Mutations in a minibinder designed against a Flavobacterium TlpA family protein disulfide reductase

The starting design was a helical minibinder of 63 residues, modelled with its second and third helices lying across a TlpA family protein disulfide reductase from Flavobacterium. All structures were computed, as was every judgment of whether a mutation raised, lowered or preserved binding; nothing was measured.

Target sequence: MKKLALLSILFLFNLVSAQNNVDYEKTNILKVGDKLPMFSYINEKGESKNISEHKGKIILINFFATWCGPCIQEMPHLETEIWNVHKNDNFILMSFGREHKLEETNAFIAKKKFTFPIYPDEARAIYKLFATQFIPRNYLIDETGTITYTSIGFKQDDFEELKKRIEELKKNKTHIS

Starting binder sequence: MSIKKRMLKILKENSKNKEQLGFVMQLIYDEILKSEEDRKIFKEFFQQYEDFDELFELVQAVE

Structure prediction before any mutation:
Amino acid sequence: MKKLALLSILFLFNLVSAQNNVDYEKTNILKVGDKLPMFSYINEKGESKNISEHKGKIILINFFATWCGPCIQEMPHLETEIWNVHKNDNFILMSFGREHKLEETNAFIAKKKFTFPIYPDEARAIYKLFATQFIPRNYLIDETGTITYTSIGFKQDDFEELKKRIEELKKNKTHIS
Amino acid sequence: MSIKKRMLKILKENSKNKEQLGFVMQLIYDEILKSEEDRKIFKEFFQQYEDFDELFELVQAVE
Repeated sequence: MKKLALLSILFLFNLVSAQNNVDYEKTNILKVGDKLPMFSYINEKGESKNISEHKGKIILINFFATWCGPCIQEMPHLETEIWNVHKNDNFILMSFGREHKLEETNAFIAKKKFTFPIYPDEARAIYKLFATQFIPRNYLIDETGTITYTSIGFKQDDFEELKKRIEELKKNKTHIS
Repeated sequence: MSIKKRMLKILKENSKNKEQLGFVMQLIYDEILKSEEDRKIFKEFFQQYEDFDELFELVQAVE
């Protein structure tokens, strides 16, 4: 914390003053239209898994951290309005704790009692495929592996759009098949 | 003054609303905190607040 005070107030002031001009889209590495890359992750049991196990599903990838206020505001809505609505369908929600170790994400699950998948991303190894900065983030992937919707931060309008987009993907599949 | 109170004062001085608070917290974590120990202290302190509205009010109340 002494380094915070030393480095500190002028640097933060400049960054905060720039906030209204931040082009959040430039922090996306993956964008709408891109294919979901293949990657490995560590599950809640400490086992190495590959995202390819979920090919053919609608996938919602979420990035959070336990200290991130907007992330914590979003997560009950992810549980009740997305996971509990869609978990028995051809759908998976996967939430990755940016810079969190397995023991940190497991302690978070035990405390918060969320039931959707929450996994570590200790070194930002997964996050860095998607983005350079800022959380929460959502990436909605259709059954072909294409990213169809993204969001940065937690805003009510963006969350309602996410819910609508999941329903649209499900409806198009059902109508076509 | 405790380290925790210093963090809250810096947040108050640089955050006029919840959107700025969330933004400034991310900048502190990403750009200012360089040691794993400092990041651990940050995580442990802020993850205890279950309600972002509660944290924002606490930050605004710091002297």

The binder's Met25, Gln26, Tyr29, Phe42, Lys43 and Phe46 surrounded the target's Trp67. Nearby, binder Asp30, Arg39 and Lys43 formed salt bridges, while the first two helices covered a hydrophobic stretch near the target's N terminus. Each variant was made from, and compared with, the best design so far, called the parent. Mutated residues are always the binder's, and the partners they contact are the target's.

In the parent of D38Y+F52I, Asp38 grazed the target's Met1 and Phe52 rested on Gly69 and Pro70. For this binder, the pair was predicted to hinder binding severely. No reliable pose emerged, so neither mutation could be singled out.

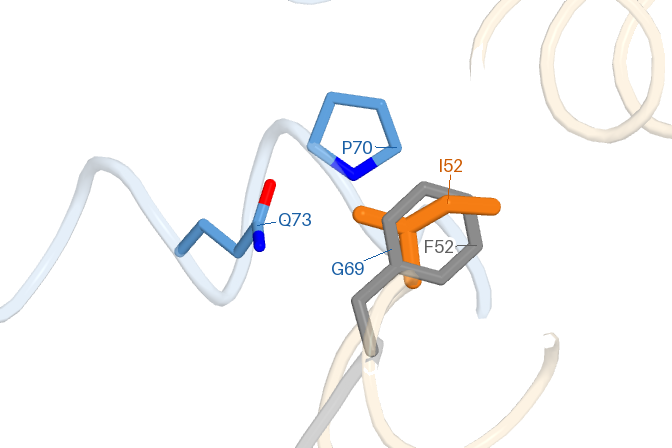
F52I near target Gly69, Pro70 and Gln73, overlaid on the parent's pose, with the old side chain gray, the new one orange and target residues blue. Dashes in these pictures mark polar contacts in a single prediction; the text goes by what most predictions agree on, which may be fewer bonds.

D30V replaced an aspartate that formed salt bridges with the target's Arg98 and Arg124. The computed verdict was strongly unfavorable, and the binder could not be placed with confidence. Valine cannot pair with arginine, so the mutation probably left both positive charges without their partner.

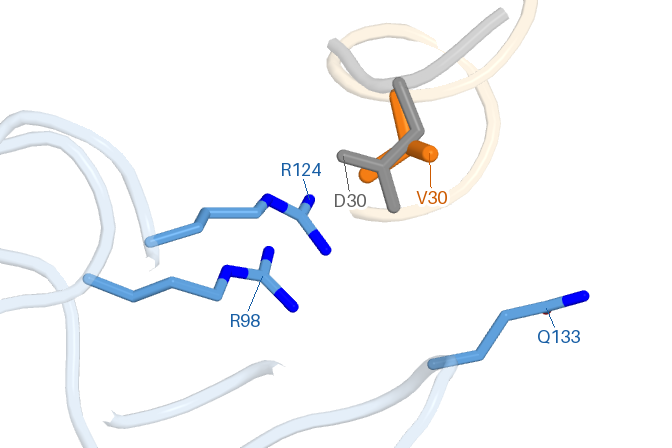
D30V with target Arg98, Arg124 and Gln133.

K43Y+E50D+F52T changed Lys43, which lay against the target's Trp67 and paired with Glu104; Glu50, which brushed Ile72, Lys111 and Lys112; and Phe52, on Gly69 and Pro70. Together they gave a badly compromised predicted affinity and no dependable pose. Tyrosine cannot supply the lysine's salt bridge, but that was only one possible cause.

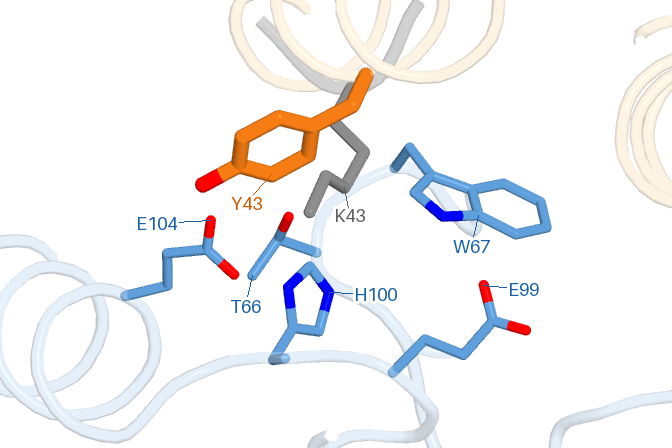
K43Y with target Thr66, Trp67, Glu99, His100 and Glu104.

F23Y+D38T+Q48L altered Phe23, nestled against the target's Gln19, Val22 and Phe134, along with Asp38 and Gln48, which just reached Met1 and Lys111, respectively. Carrying these, the binder was predicted to be far weaker than the parent. Its placement was too uncertain for contacts to explain why.

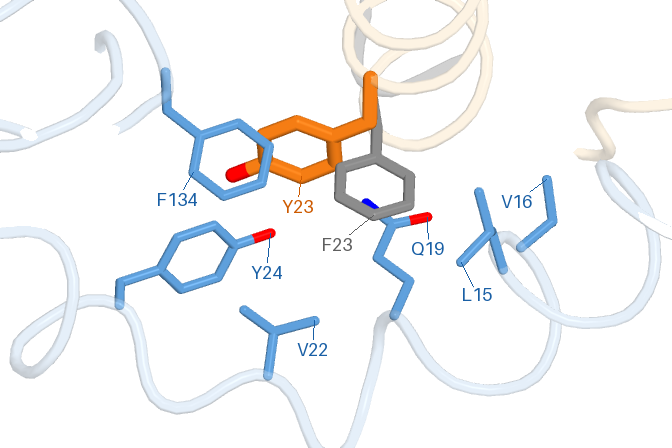
F23Y, overlaid on the parent's pose, with target Leu15, Val16, Gln19, Val22, Tyr24 and Phe134.

Y29Q replaced a tyrosine that lay on the target's Trp67 and hydrogen-bonded to Glu99. The modelled hold on the target loosened. Glutamine still touched Trp67 but lacked the hydrogen bond, and binder Glu31 and Phe46 lost contact with Phe11 and Trp67, respectively. The aromatic ring probably supported packing in a way that a flexible amide could not.

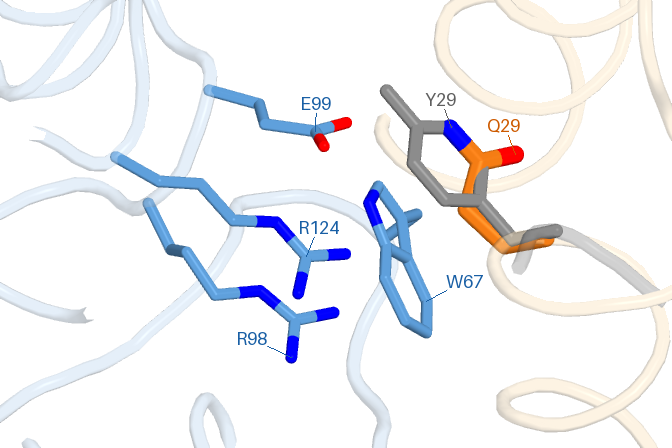
Y29Q with target Trp67, Arg98, Glu99 and Arg124.

E50D shortened a loop glutamate that only skimmed the target's Ile72, Lys111 and Lys112. Its predicted effect was to improve binding, and it became the parent. Asp50 formed salt bridges with both lysines, suggesting that the shorter side chain positioned the charge better. Binder Tyr29 also gained packing against Glu99, and Lys43 a hydrogen bond to the Glu99 backbone.

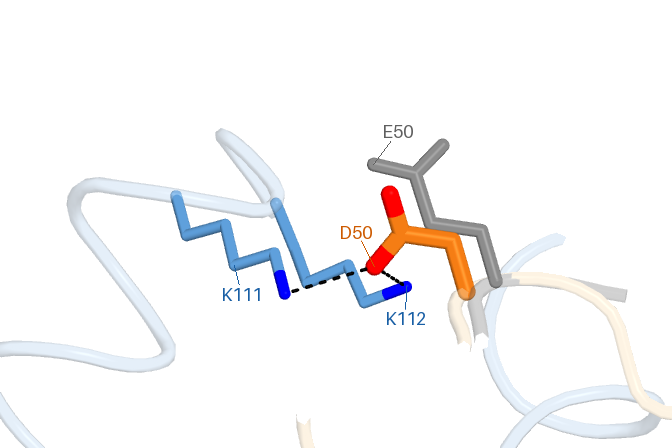
E50D with target Lys111 and Lys112.

In the parent of Q26L+L33I, Gln26 sat against the target's Trp67, Phe134 and Ile135 and hydrogen-bonded to the Ile135 backbone, while Leu33 had no lasting contact. The pair was predicted to hinder binding. Leu26 kept the same neighbors and Ile33 reached Leu4, but the hydrogen bond was gone, as were the links from binder Met25 to Trp67 and Asp30 to Gln133. Leaving a backbone group unpaired may have outweighed the added hydrophobic surface.

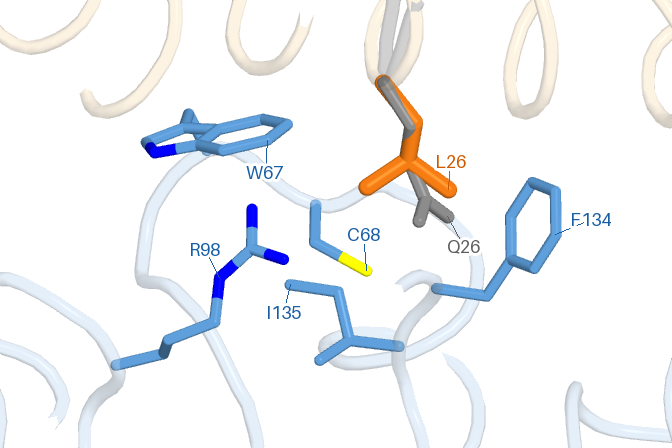
Q26L with target Trp67, Cys68, Arg98, Phe134 and Ile135.

F23Y, now alone, added a hydroxyl to the ring lying against the target's Gln19, Val22 and Phe134. The computed verdict was neutral, and the parent was retained. Tyrosine made the same contacts, so the site apparently had room for the hydroxyl. This suggested that the earlier F23Y+D38T+Q48L result involved its other mutations.

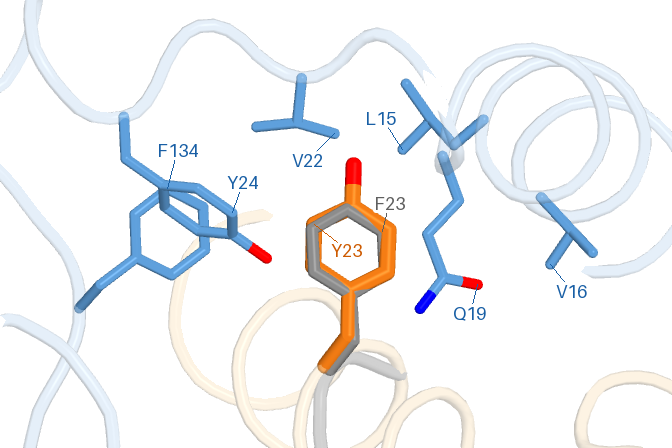
F23Y with target Leu15, Val16, Gln19, Val22, Tyr24 and Phe134.

E13S+F46T+D50S changed Glu13, marginally in contact with the target's Ile9; Phe46, on Trp67; and Asp50, paired with Lys111 and Lys112. Predicted affinity was compromised. Ser13 made no stable contact, Thr46 still met Trp67, and position 50 kept only a backbone hydrogen bond to Lys112. Binder Met25, Asp30 and Gln47 also lost interactions. The missing salt bridges were a plausible cause, though not an isolated one.

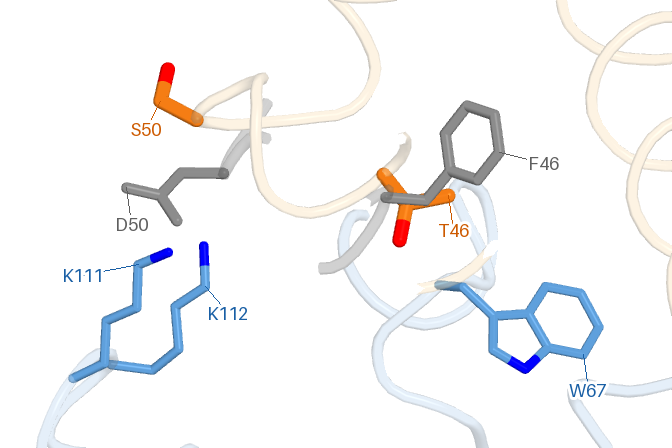
D50S and F46T with target Trp67, Lys111 and Lys112.

I32M+I41A replaced Ile32, which lay against the target's Leu7, Phe11 and Leu12, and Ile41, which had no regular partner. The binder was predicted to be no different in strength from the parent, which was kept. Met32 settled against Ser8 and Leu12, and Ala41 made no lasting contact. A flexible hydrophobic chain apparently served about as well on this helical surface.

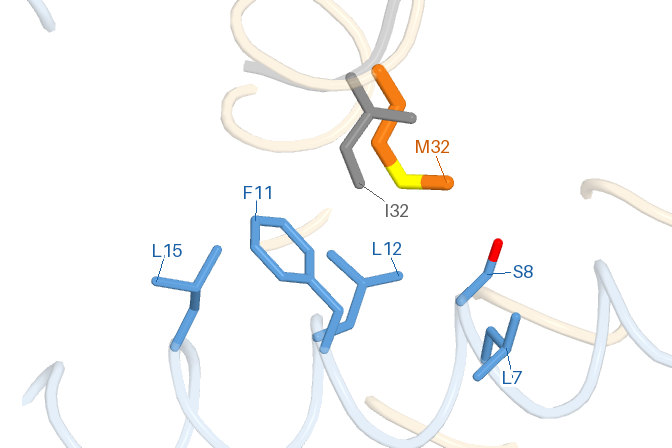
I32M with target Leu7, Ser8, Phe11, Leu12 and Leu15.

I32F+D38S changed the same isoleucine and Asp38, which in this parent formed a salt bridge with the target's Lys3. The modelled hold loosened greatly. The binder shifted, with Phe32 meeting Phe11, Asn14 and Leu15 of the target and Ser38 left without a partner. Binder Leu27 gained Phe134, but Lys43 lost its bond to the Glu99 backbone and Phe52 left Gln73. The bulky ring, the lost charge or both could have been responsible.

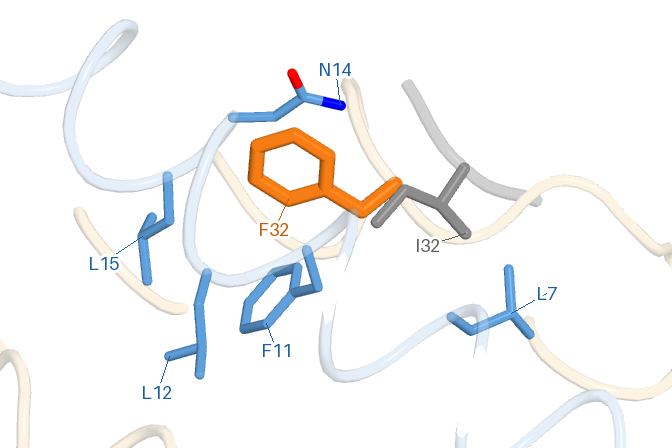
I32F with target Leu7, Phe11, Leu12, Asn14 and Leu15.

N14I+D50Y+D53N altered Asn14, against the target's Leu12; Asp50, paired with Lys111 and Lys112; and Asp53, at the fringe of Gln73. The predicted effect was to reduce binding. Ile14 spread over Ile9, Leu12 and Phe13, Tyr50 lay against Phe108 and both lysines, and Asn53 remained peripheral. Binder Ile10, Gln20 and Phe23 gained contacts too, but the extra packing seemingly could not replace the salt bridges.

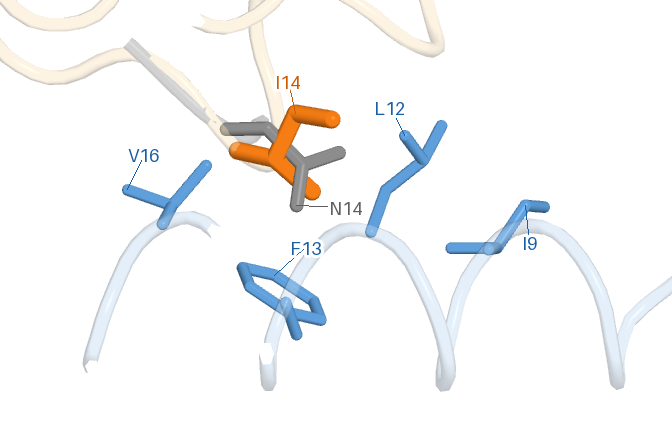
N14I with target Ile9, Leu12, Phe13 and Val16.

In the parent of G22D+Q47S, Gly22 scarcely reached the target's Pro70, while Gln47 touched and hydrogen-bonded to Thr66 and made a backbone hydrogen bond with Lys111. The pair was predicted to help binding and was carried forward. Asp22 rested on Pro70, Ser47 kept the Thr66 interactions without the Lys111 bond, and binder Glu19 gained a backbone hydrogen bond with the target's Gln19. Filling the space beside Pro70 or replacing a helical glycine may have helped, but neither mutation was tested alone.

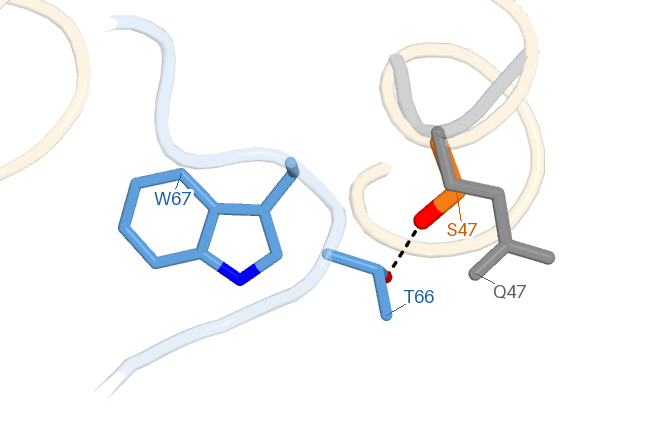
Q47S with target Thr66 and Trp67.

K40Q+E44D+F52Q changed Lys40 and Glu44, neither with a persistent contact, and Phe52, which covered the target's Gly69, Pro70 and Gln73. The computed verdict was favorable, making this the parent. Gln40 hydrogen-bonded to Glu104, a possible source of the gain. However, Asp44 sat near that same negative charge, Gln52 touched only Gly69, binder Phe46 left Trp67 and the Glu19 bond disappeared, so the contacts explained the result only partly.

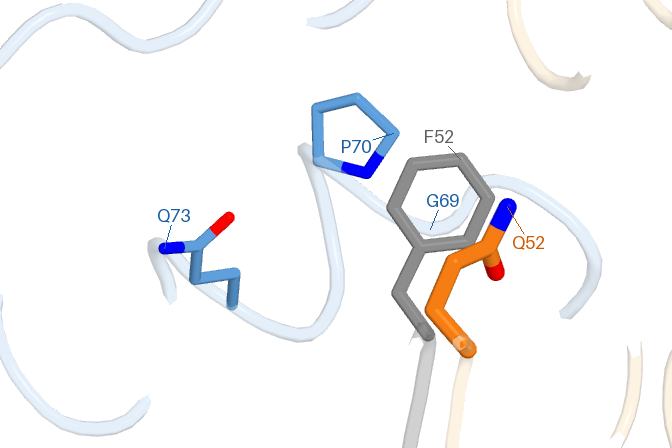
F52Q with target Gly69, Pro70 and Gln73.

S15A+Y29F replaced Ser15, a loop residue with no steady partner, and Tyr29, which lay on the target's Trp67 and Glu99 and hydrogen-bonded to the latter. Predicted affinity was conserved, and the parent stayed. Ala15 remained unengaged, while Phe29 kept both packing contacts without the hydrogen bond. Set beside Y29Q, this suggested that the ring mattered more than its hydroxyl.

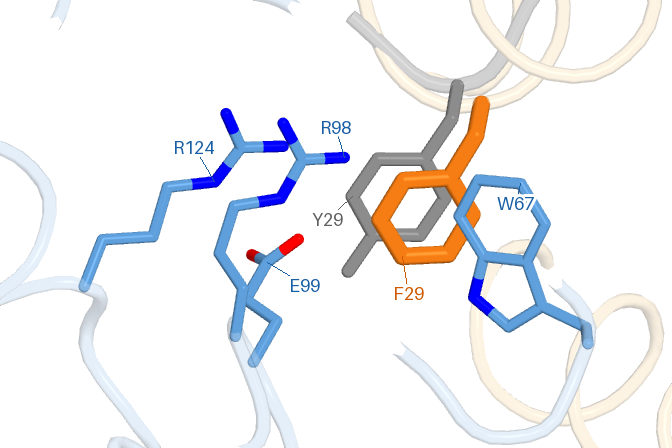
Y29F with target Trp67, Arg98, Glu99 and Arg124.

F23L+Q26L+Q52M changed Phe23, against the target's Leu15, Gln19, Val22 and Phe134; Gln26, against Trp67 and Phe134 and bonded to the Ile135 backbone; and Gln52, on Gly69. The binder was predicted to be weaker than the parent. Leu23 reached only Gln19, Leu26 again fitted without the hydrogen bond, and Met52 stayed on Gly69. Binder Lys43 and Ser47 lost packing against Trp67 and Thr66, respectively. The losses at positions 23 and 26 both plausibly contributed.

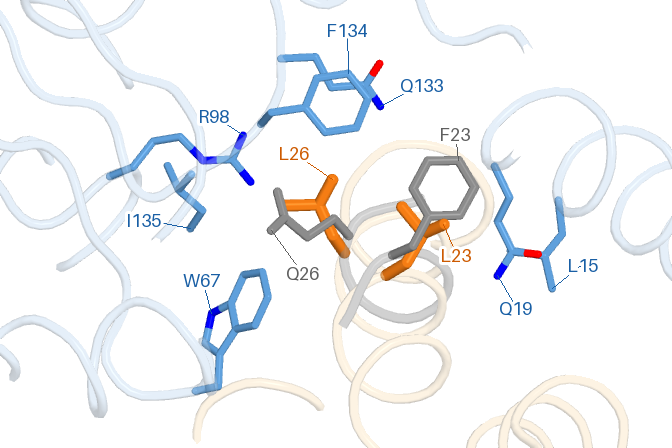
Q26L and F23L with target Leu15, Gln19, Trp67, Arg98, Gln133, Phe134 and Ile135.

I10V+F23D+D50R altered Ile10, lightly touching the target's Leu12, together with the same Phe23 and the lysine-paired Asp50. The modelled hold loosened sharply. In a displaced pose, Val10 met Leu10, Asp23 hydrogen-bonded to Tyr24, and Arg50 only grazed Ile72 and Lys112. Putting a charge in a largely hydrophobic site and an arginine beside lysines were both likely costs.

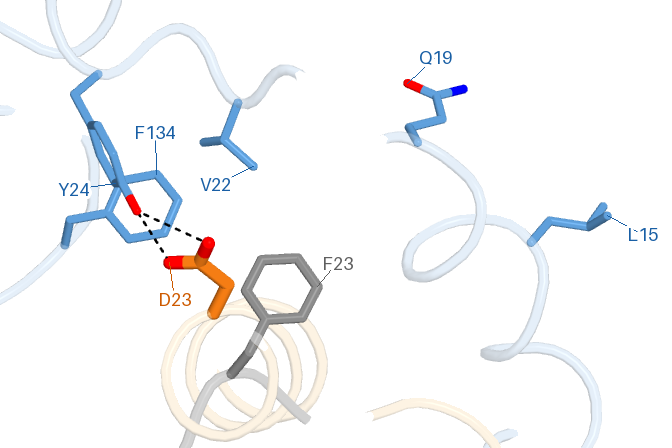
F23D with target Leu15, Gln19, Val22, Tyr24 and Phe134.

Q20E+Y29F changed Gln20, in slight contact with the target's Gln19, and Tyr29, on Trp67 and bonded to Glu99. It did essentially nothing to predicted binding and was not adopted. Glu20 had no stable partner, Phe29 lay on Trp67 and Glu99, and binder Arg39 gained packing against Glu99. The hydroxyl again appeared dispensable.

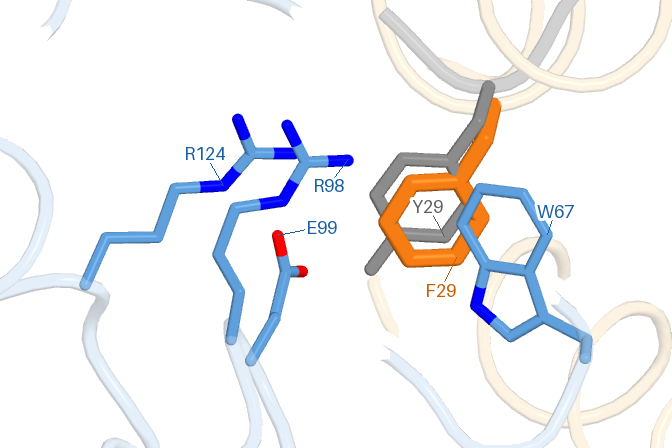
Y29F with target Trp67, Arg98, Glu99 and Arg124.

M25K replaced a methionine resting on the target's Trp67. It was predicted to be binding-neutral, leaving the parent in place. Lys25 hydrogen-bonded to the Trp67 backbone, and binder Asp50 gained contact with Ile72. The polar interaction may have offset the lost packing.

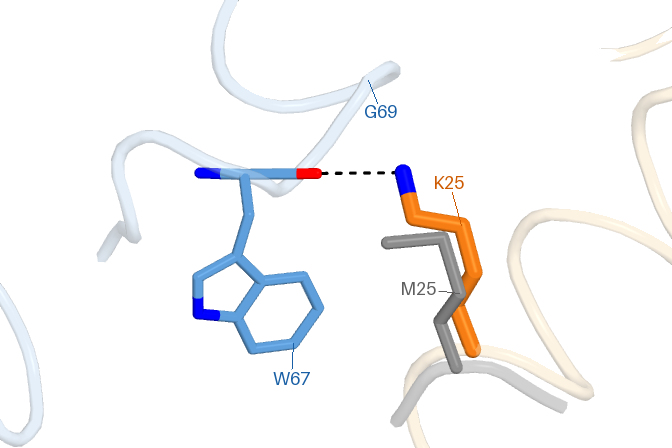
M25K with target Trp67 and Gly69.

The best design overall carried G22D+K40Q+E44D+Q47S+E50D+F52Q. It was predicted to bind far better than the starting design, with a confidently modelled interface.

Final binder sequence: MSIKKRMLKILKENSKNKEQLDFVMQLIYDEILKSEEDRQIFKDFFSQYDDQDELFELVQAVE

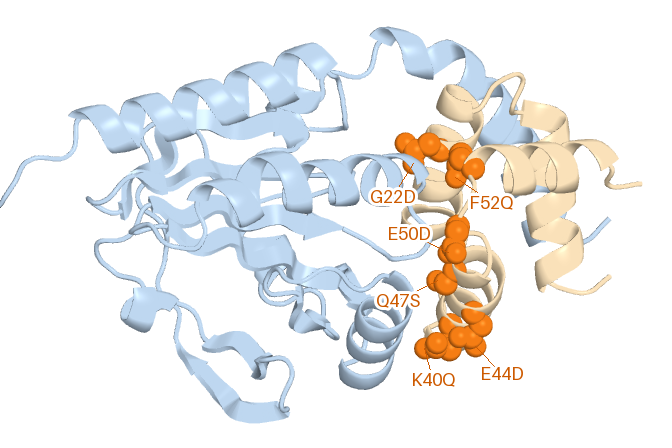
The final complex, with the target pale blue, the binder pale orange and side chains that differ from the start as orange spheres.

The predictions favored a binder that surrounded the target's Trp67 and matched the charges around it. Aspartate at binder position 30 paired with Arg98 and Arg124, and aspartate at 50, preferred over glutamate, paired with Lys111 and Lys112. Binder Arg39 and Lys43 answered Glu99 and Glu104. An aromatic ring, phenylalanine or tyrosine, suited position 29 beside Trp67 and position 23 beside Val22 and Phe134. Glutamine appeared to suit position 26, where it could bond to the Ile135 backbone. Isoleucine or methionine served at 32, and methionine or lysine at 25. Asp22, Gln40, Asp44, Ser47 and Gln52 arrived in groups, so their individual worth remained uncertain.

The predictions argued against valine at binder position 30 and glutamine at 29. On the weaker evidence of combined mutations, they also disfavored removing the charge at 38, 43 or 50, leucine at 26, leucine or aspartate at 23, phenylalanine at 32, and isoleucine or threonine at 52. Added hydrophobic contact did not appear to make up for a lost salt bridge.